# Shaping a minibinder against a glutamine amidotransferase domain

A glutamate closes a histidine-proline-glutamate run in a loop of the target, a glutamine amidotransferase domain-containing protein from Actinomycetota. Beside that loop lie a strand and a helix rich in alanine and leucine.

Target sequence: MCLGHELIAAELGLELVRKARPYQGAQERIDLFGRAETVGFYNSYAAHCPDRTADRLALRHVEVSRDGGSGEVHALRGPGFAGVQFHPESVLSLNGAEITAELLAAVHV

Starting minibinder, 77 residues: ESEKERIERFFKKLFEKAEKKGVKKEKTRILVLNFSAKFDSEEEAEEFFKKFSDNVKIVRIREEDDGTFIFTLVIIN

A model of the two together, with the target as the first chain:
């Protein structure tokens, strides 16, 4: 059951893991590329990215935003692309349109 | 507010804010998102997203057991 961001994560070789507690409308405060954001999640699967995998992706100019404890990936960005696991259109995502516009603007072309 | 109205408002705000940040139509950027919304059918969902087709492409649609559709969207600008 892999959608959007999860498909990109799988293509980049990240392990997709079924969440022990699947989200069905969970609002979470996350670290998104160095900024605290409050966003909504509806996913049953998540990608995980340990330190050595993050280092490997960085050599390919792919930056991963992840939980500092679990390594769960919330977003990623690379040459010409970005993807997010959370749902920026959700009422649970505060400032979702602004966050998305910043991600779009930050994509290098 | 209906789900369609919420999604329309999201895209309006997104493109307004992207323009203010200097995102130009002539530069190609790809952003992959997951949206969830209820539609009566896959055909209704595809028709709804046609109004955004200049900037939004649906690359995958999945229907959940409760009639919720989950979309994988690519934003191209």
């Amino acid at each position: 059951m892999c959608l959007g961001h999860e498909l990109i994560a799988a293509e980049l070789g990240l392990e997709l893991v079924r969440k022990a507690r699947p989200y069905q409308g969970a609002q979470e405060r996350i670290d998104l590329f160095g900024r605290a954001e409050t966003v909504g999640f509806y996913n049953s699967y998540a990608a995980h990215c340990p330190d050595r995998t993050a280092d490997r992706l960085a050599l390919r100019h792919v930056e991963v935003s992840r939980d500092g404890g679990s390594g769960e990936v919330h977003a990623l960005r690379g040459p010409g692309f970005a993807g997010v696991q959370f749902h920026p259109e959700s009422v649970l995502s505060l400032n979702g349109a602004e966050i998305t516009a910043e991600l779009l603007a930050a994509v290098h072309v | 507010e209906s789900e369609k109205e919420r999604i329309e408002r999201f895209f309006k705000k997104l493109f307004e804010k992207a323009e203010k940040k200097g995102v130009k139509k002539e530069k190609t950027r790809i952003l992959v998102l997951n949206f969830s919304a209820k539609f009566d059918s896959e055909e209704e969902a595809e028709e709804f997203f046609k109004k955004f087709s200049d900037n939004v492409k649906i690359v995958r649609i999945r229907e959940e057991d409760d009639g919720t559709f989950i979309f994988t969207l690519v934003i191209i600008n």

The glutamate is target E89. The binder lays its first helix along target A97 to A105, and its first strand pairs with target G80 to V84 before continuing toward E89. Every structure and outcome here is a computed prediction, untested by experiment.

## Step 1: L14R, N34D and R62V

Binder L14 rests on target T100 and A101, N34 touches target L3 and H87, and R62 meets target M1. Next to the starting design, this variant is predicted to bind far worse. No reliable pose emerges. Burying arginine against the target helix could be costly, but the three effects cannot be separated.

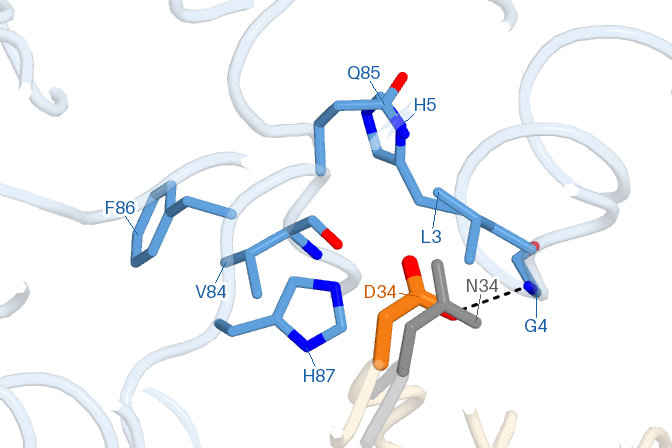
N34D near target L3, G4, H5 and H87, with the old side chain gray, the new one orange and target residues blue. The close-ups each come from a single predicted structure, whose polar contacts are dashed; a bond that most other predictions lack is treated as absent in the text.

## Step 2: L14D and V23A

Binder L14 covers target T100 and A101, while V23, in a loop, contacts target L104 and A105. L14D with V23A greatly weakens predicted binding, leaving the complex without a dependable arrangement. A charge at position 14 is again a suspect, though alanine also removes nonpolar surface.

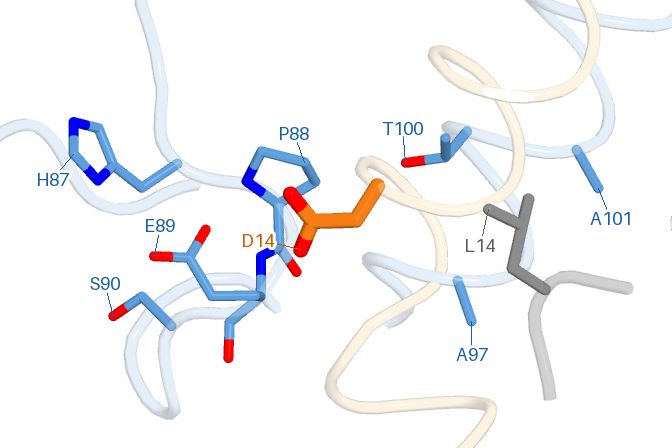
L14D, laid onto the earlier design's pose, near target A97, T100 and A101.

## Step 3: K13P

Binder K13, in the first helix, leans on target A97. In comparison to the starting design, the binder carrying K13P shows a large loss of predicted affinity. Its placement becomes uncertain. Proline lacks the backbone NH that a helix needs, so it probably distorts this binding element.

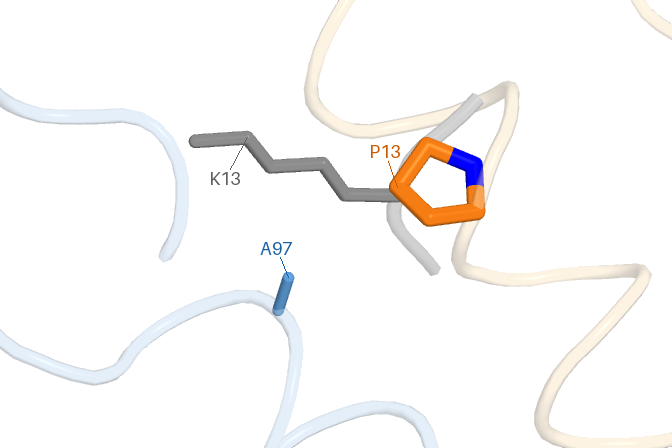
K13P beside target A97.

## Step 4: F35Y

Binder F35, on the first strand, lies against target E89. Carrying F35Y, the binder is expected to attach less firmly. Tyrosine still touches E89, but binder S36 loses its backbone hydrogen bond to that residue and N34 stops packing on target H87. The added hydroxyl may nudge the strand out of position.

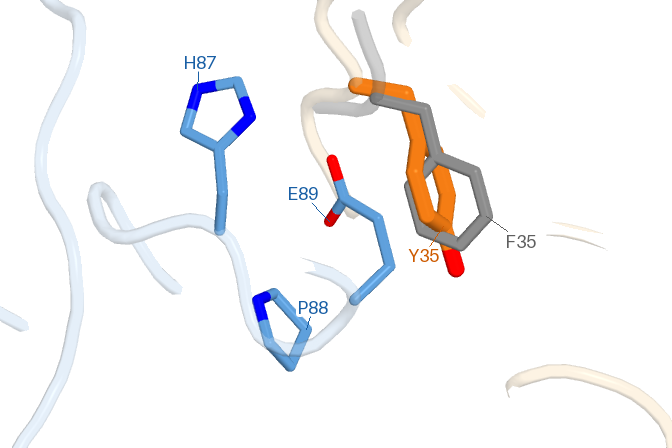
F35Y beside target H87, P88 and E89.

## Step 5: K17R

Binder K17, in the first helix, packs against target E98 and forms a salt bridge with it. Checked in silico, K17R looks like a wash. Arginine keeps the salt bridge without the packing, so either positive side chain seems acceptable. The lysine stays.

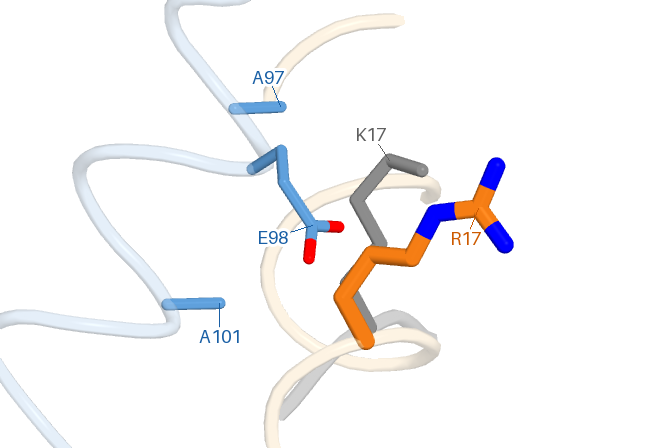
K17R near target A97, E98 and A101.

## Step 6: R62F

Binder R62, on the second strand, touches target M1. With R62F in place, the target is predicted to be engaged about as well as before. Phenylalanine finds no lasting contact, suggesting that the one with M1 contributes little. The replacement is not kept.

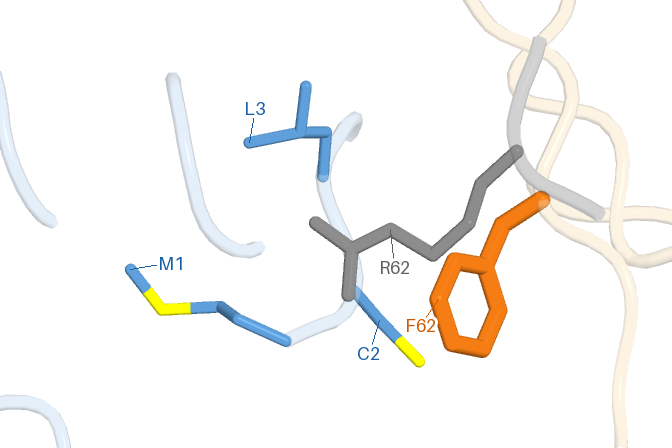
R62F near target M1, C2 and L3.

## Step 7: R6Q, A18E and F35Y

Binder R6 hydrogen-bonds to the backbone of target E89, A18 grazes target A101 and L104, and F35 rests on E89. Next to the starting design, this variant binds far worse in the prediction. No trustworthy pose remains. F35Y is unfavorable alone, and a glutamate facing nonpolar residues or a shorter side chain at position 6 could add to the cost.

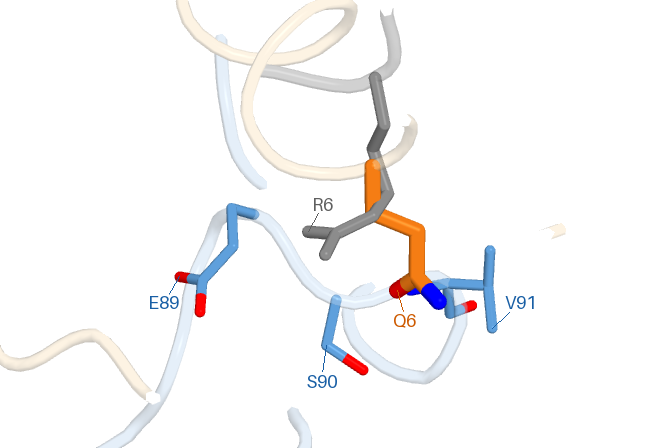
R6Q near target E89, S90 and V91.

## Step 8: K13P and K21N

Binder K13 contacts target A97, while K21 forms salt bridges with target E98 and E102 and packs on A101, E102 and A105. Together, K13P and K21N sharply weaken modelled binding, with no convincing pose. The proline alone does the same, so this says little about asparagine.

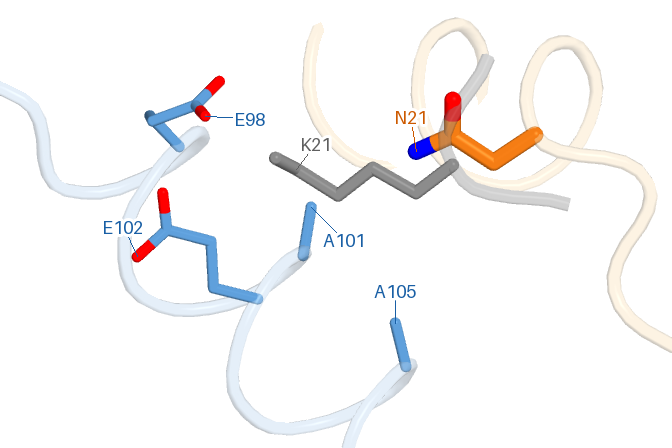
K21N, laid onto the earlier design's pose, near target E98, A101, E102 and A105.

## Step 9: K21H, N34M and F35Y

Binder K21 pairs with target E98 and E102, N34 sits against target L3 and H87, and F35 touches target E89. In comparison to the starting design, this variant shows a steep fall in computed affinity and has no settled position. Mostly uncharged histidine would give up the salt bridges, and methionine removes a polar group, but neither is isolated from F35Y.

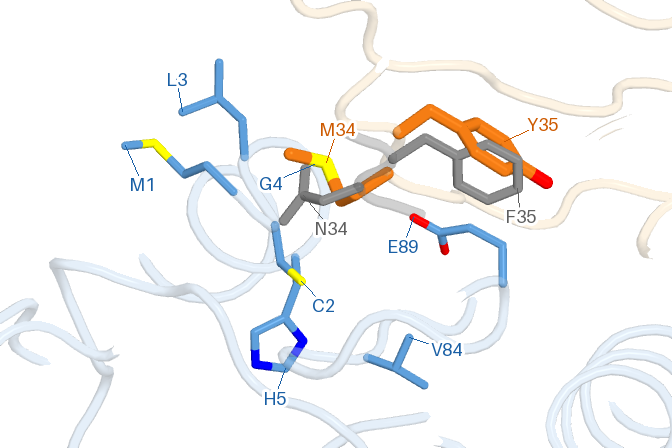
N34M and F35Y near target L3, G4, H5 and E89.

## Step 10: F10W, K27N and L33K

Binder F10 nestles among target P88, E89, G96, A97 and T100. K27 touches target V109, and L33 contacts target P88 and T100. Carrying these replacements, the binder is predicted to attach less firmly.

Tryptophan keeps the phenylalanine's contacts and hydrogen-bonds to the P88 backbone, but N27 and K33 hardly reach the target. The pose shifts, and binder R29 leaves target L104. Lysine in place of a packed leucine is one plausible cause.

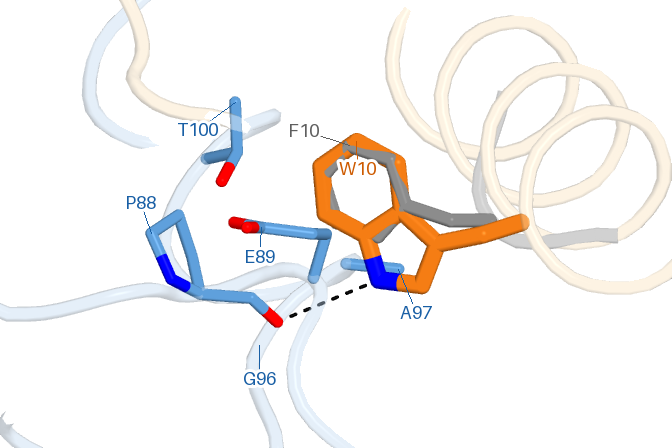
F10W among target P88, E89, G96, A97 and T100.

## Step 11: A18L and I30T

Binder A18 only brushes target A101 and L104. I30 pairs through its backbone with target G80 and A82 and packs on F81. Checked in silico, the pair looks like an upgrade, and the variant becomes the best design so far.

Leucine now packs against A101 and L104, apparently filling space that alanine leaves empty. Threonine gives up F81 but preserves the strand pairing and adds a hydrogen bond to the G80 backbone. Either or both could account for the gain.

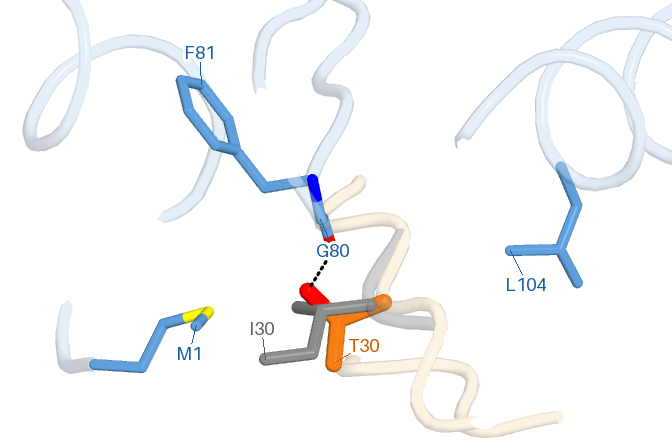
I30T near target G80, F81 and L104.

## Step 12: K17A

Binder K17 still makes its salt bridge with target E98. With K17A in place, the target is expected to be engaged about as well as by the best design so far. Alanine scarcely touches E98 or A101, so the bridge seems dispensable, perhaps because water competes for both charges. The lysine is retained.

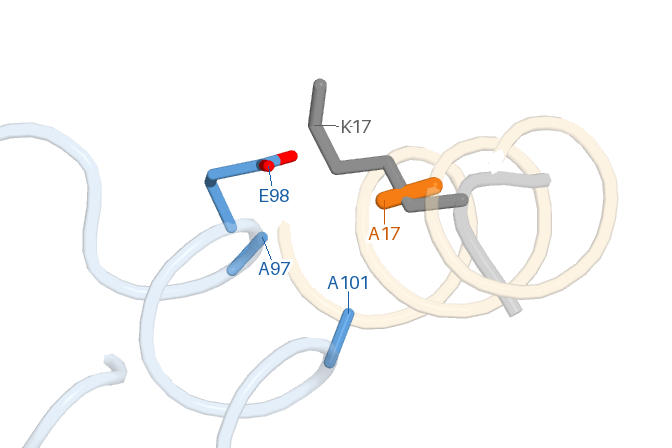
K17A near target A97, E98 and A101.

## Step 13: F10I

Binder F10 spans the target's P88–E89 loop and G96, A97 and T100 of its helix. Next to the best design so far, the F10I variant is predicted to bind far worse. Isoleucine keeps those contacts except G96, while farther along the helix binder L18 loses target A101 and K21 loses its bridge to target E98. A broad, flat ring probably seats the helix better than a smaller, branched side chain.

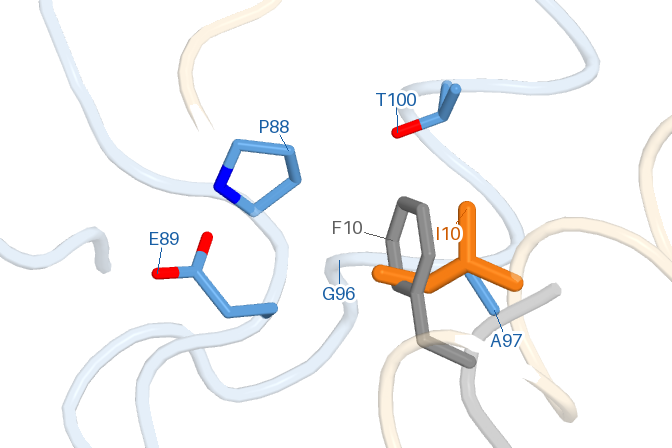
F10I among target P88, E89, G96, A97 and T100.

## Step 14: R29M

Binder R29, on the first strand, packs on target L104 and V107 and hydrogen-bonds to the V107 backbone. R29M greatly weakens predicted binding. Methionine holds only L104, and binder V32 loses its backbone pairing with target V84. A long nonpolar chain seems a poor substitute for arginine's hydrogen-bonding tip.

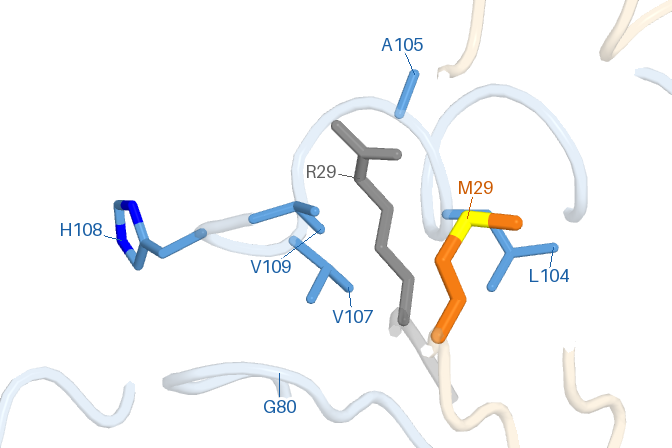
R29M near target L104, V107 and V109.

## Step 15: R29Q

Binder R29 ties the strand to target L104 and V107. In comparison to the best design so far, the binder carrying R29Q shows a large loss of computed affinity. Glutamine touches only target H108. Taken with methionine, this suggests that the position needs both reach and a hydrogen-bond donor.

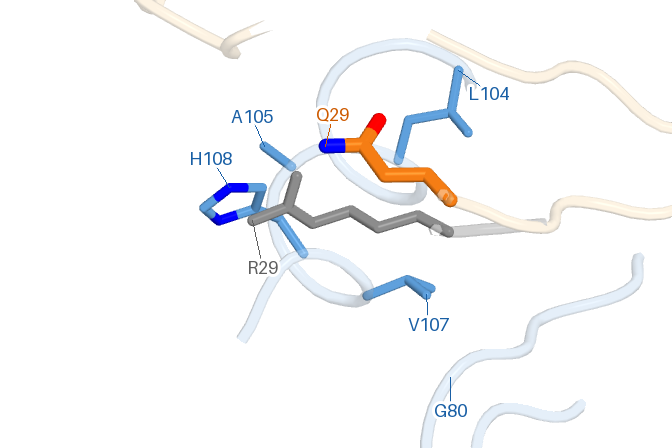
R29Q near target L104, V107 and H108.

## Step 16: L18Q

Binder L18 sits against target A101 and L104. Carrying L18Q, the binder is expected to attach far less firmly. Glutamine keeps both contacts and hydrogen-bonds to the A101 backbone, but binder K21 lets go of target E98 and E102, and V23 of target A105. The new bond probably cannot repay the cost of removing water from an amide in a nonpolar patch.

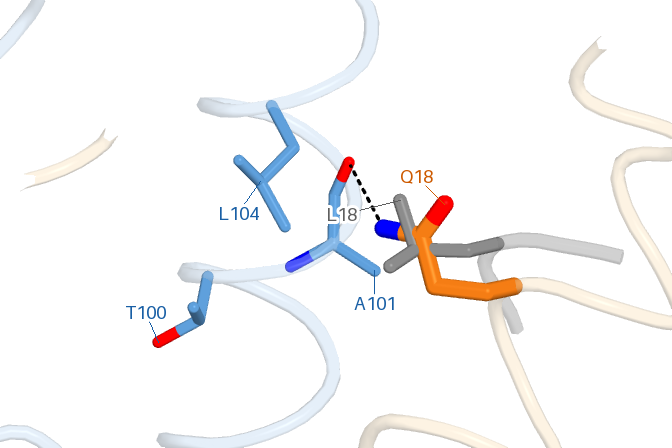
L18Q near target T100, A101 and L104.

## Step 17: N34D

Binder N34 packs on target H87 and hydrogen-bonds to it through its own backbone. Checked in silico, N34D looks like an improvement and is carried forward.

Aspartate keeps that bond, packs on target L3 and hydrogen-bonds to the backbone of target G4. G4 begins a helix, where free NH groups and a partial positive charge would suit a carboxylate. The loss in step 1 therefore more likely comes from the accompanying replacements, although the background differs.

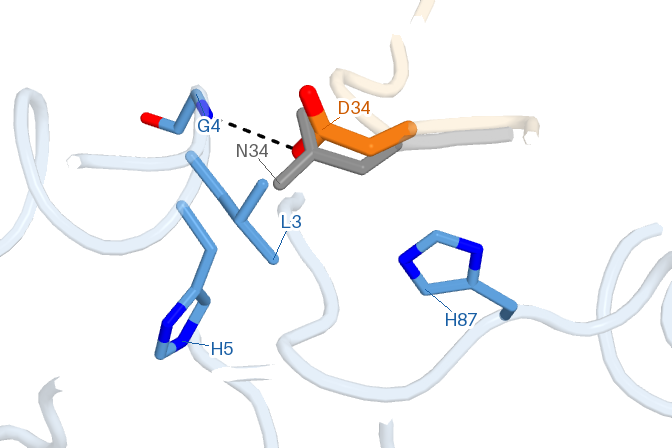
N34D beside target L3, G4, H5 and H87.

## Step 18: L14V, S36L and T68L

Binder L14 contacts target T100 and A101, S36 makes a backbone hydrogen bond to target E89, and T68, on the third strand, has no regular partner. With these replacements in place, the target is predicted to be engaged better, making this the best design so far.

V14 packs on target A97 and T100. L36 keeps the backbone bond and adds packing on target Y42 and H87, while L68 just skims Y42. Binder D34 also gains a hydrogen bond to the backbone of target H5. Covering the Y42 and H87 rings is a plausible benefit, but no replacement can be credited alone.

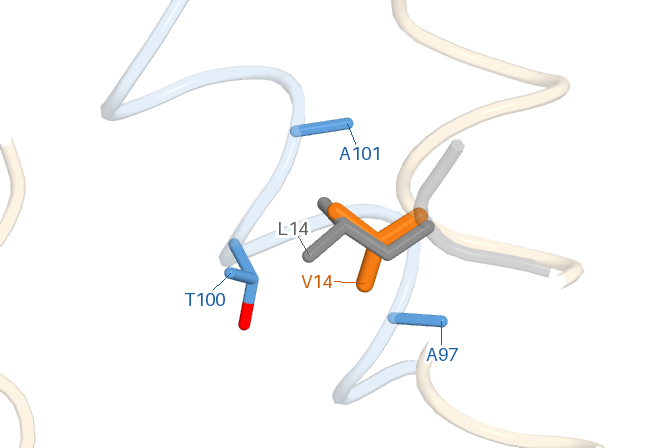
L14V near target A97, T100 and A101.

## Step 19: L33V

Binder L33, on the first strand, rests on target P88. Next to the best design so far, the L33V variant is predicted to bind about equally well. Valine touches both P88 and target V84, with small gains and losses elsewhere. Either nonpolar side chain seems to fit, and leucine stays.

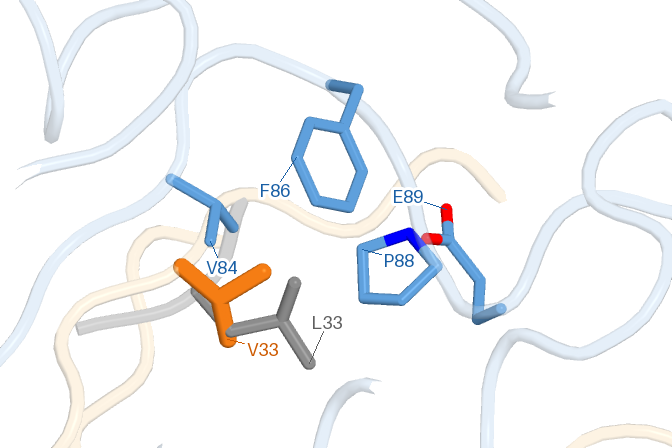
L33V near target V84, F86, P88 and E89.

## What this target wants from a binder

The best design overall comes from step 18 and carries L14V, A18L, I30T, N34D, S36L and T68L. It has a confidently modelled interface and is predicted to bind far better than the start.

Final sequence: ESEKERIERFFKKVFEKLEKKGVKKEKTRTLVLDFLAKFDSEEEAEEFFKKFSDNVKIVRIREEDDGLFIFTLVIIN

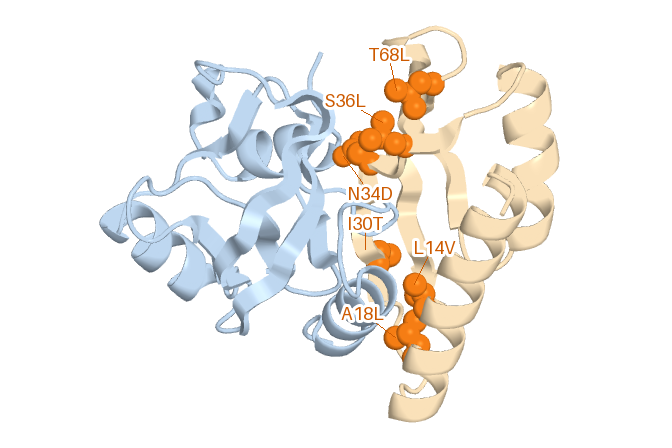
The final complex, with the target pale blue, the binder pale orange and side chains that differ from the start as orange spheres.

On the binder's helix, the predictions favor a nonpolar face: phenylalanine at position 10 between target P88 and T100, valine or leucine at 14, and leucine at 18 against target A101 and L104. The charge at 17 appears optional.

On the binder's first strand, they favor backbone pairing with target G80 and A82, arginine at 29 reaching the target V107 backbone, and aspartate at 34 facing the helix start at target G4 and H5. Leucine or valine suits 33, and phenylalanine is preferred to tyrosine at 35. Threonine at 30 and leucine at 36 belong to improved designs, though neither is tested alone.

The predictions argue against proline within the helix, isoleucine at 10, glutamine at 18, and methionine or glutamine at 29. Charges at 14, 18 or 33 are also suspect, although they appear only in combinations. Polar groups seem most useful where they meet exposed target backbone, with the nonpolar patches left to nonpolar side chains.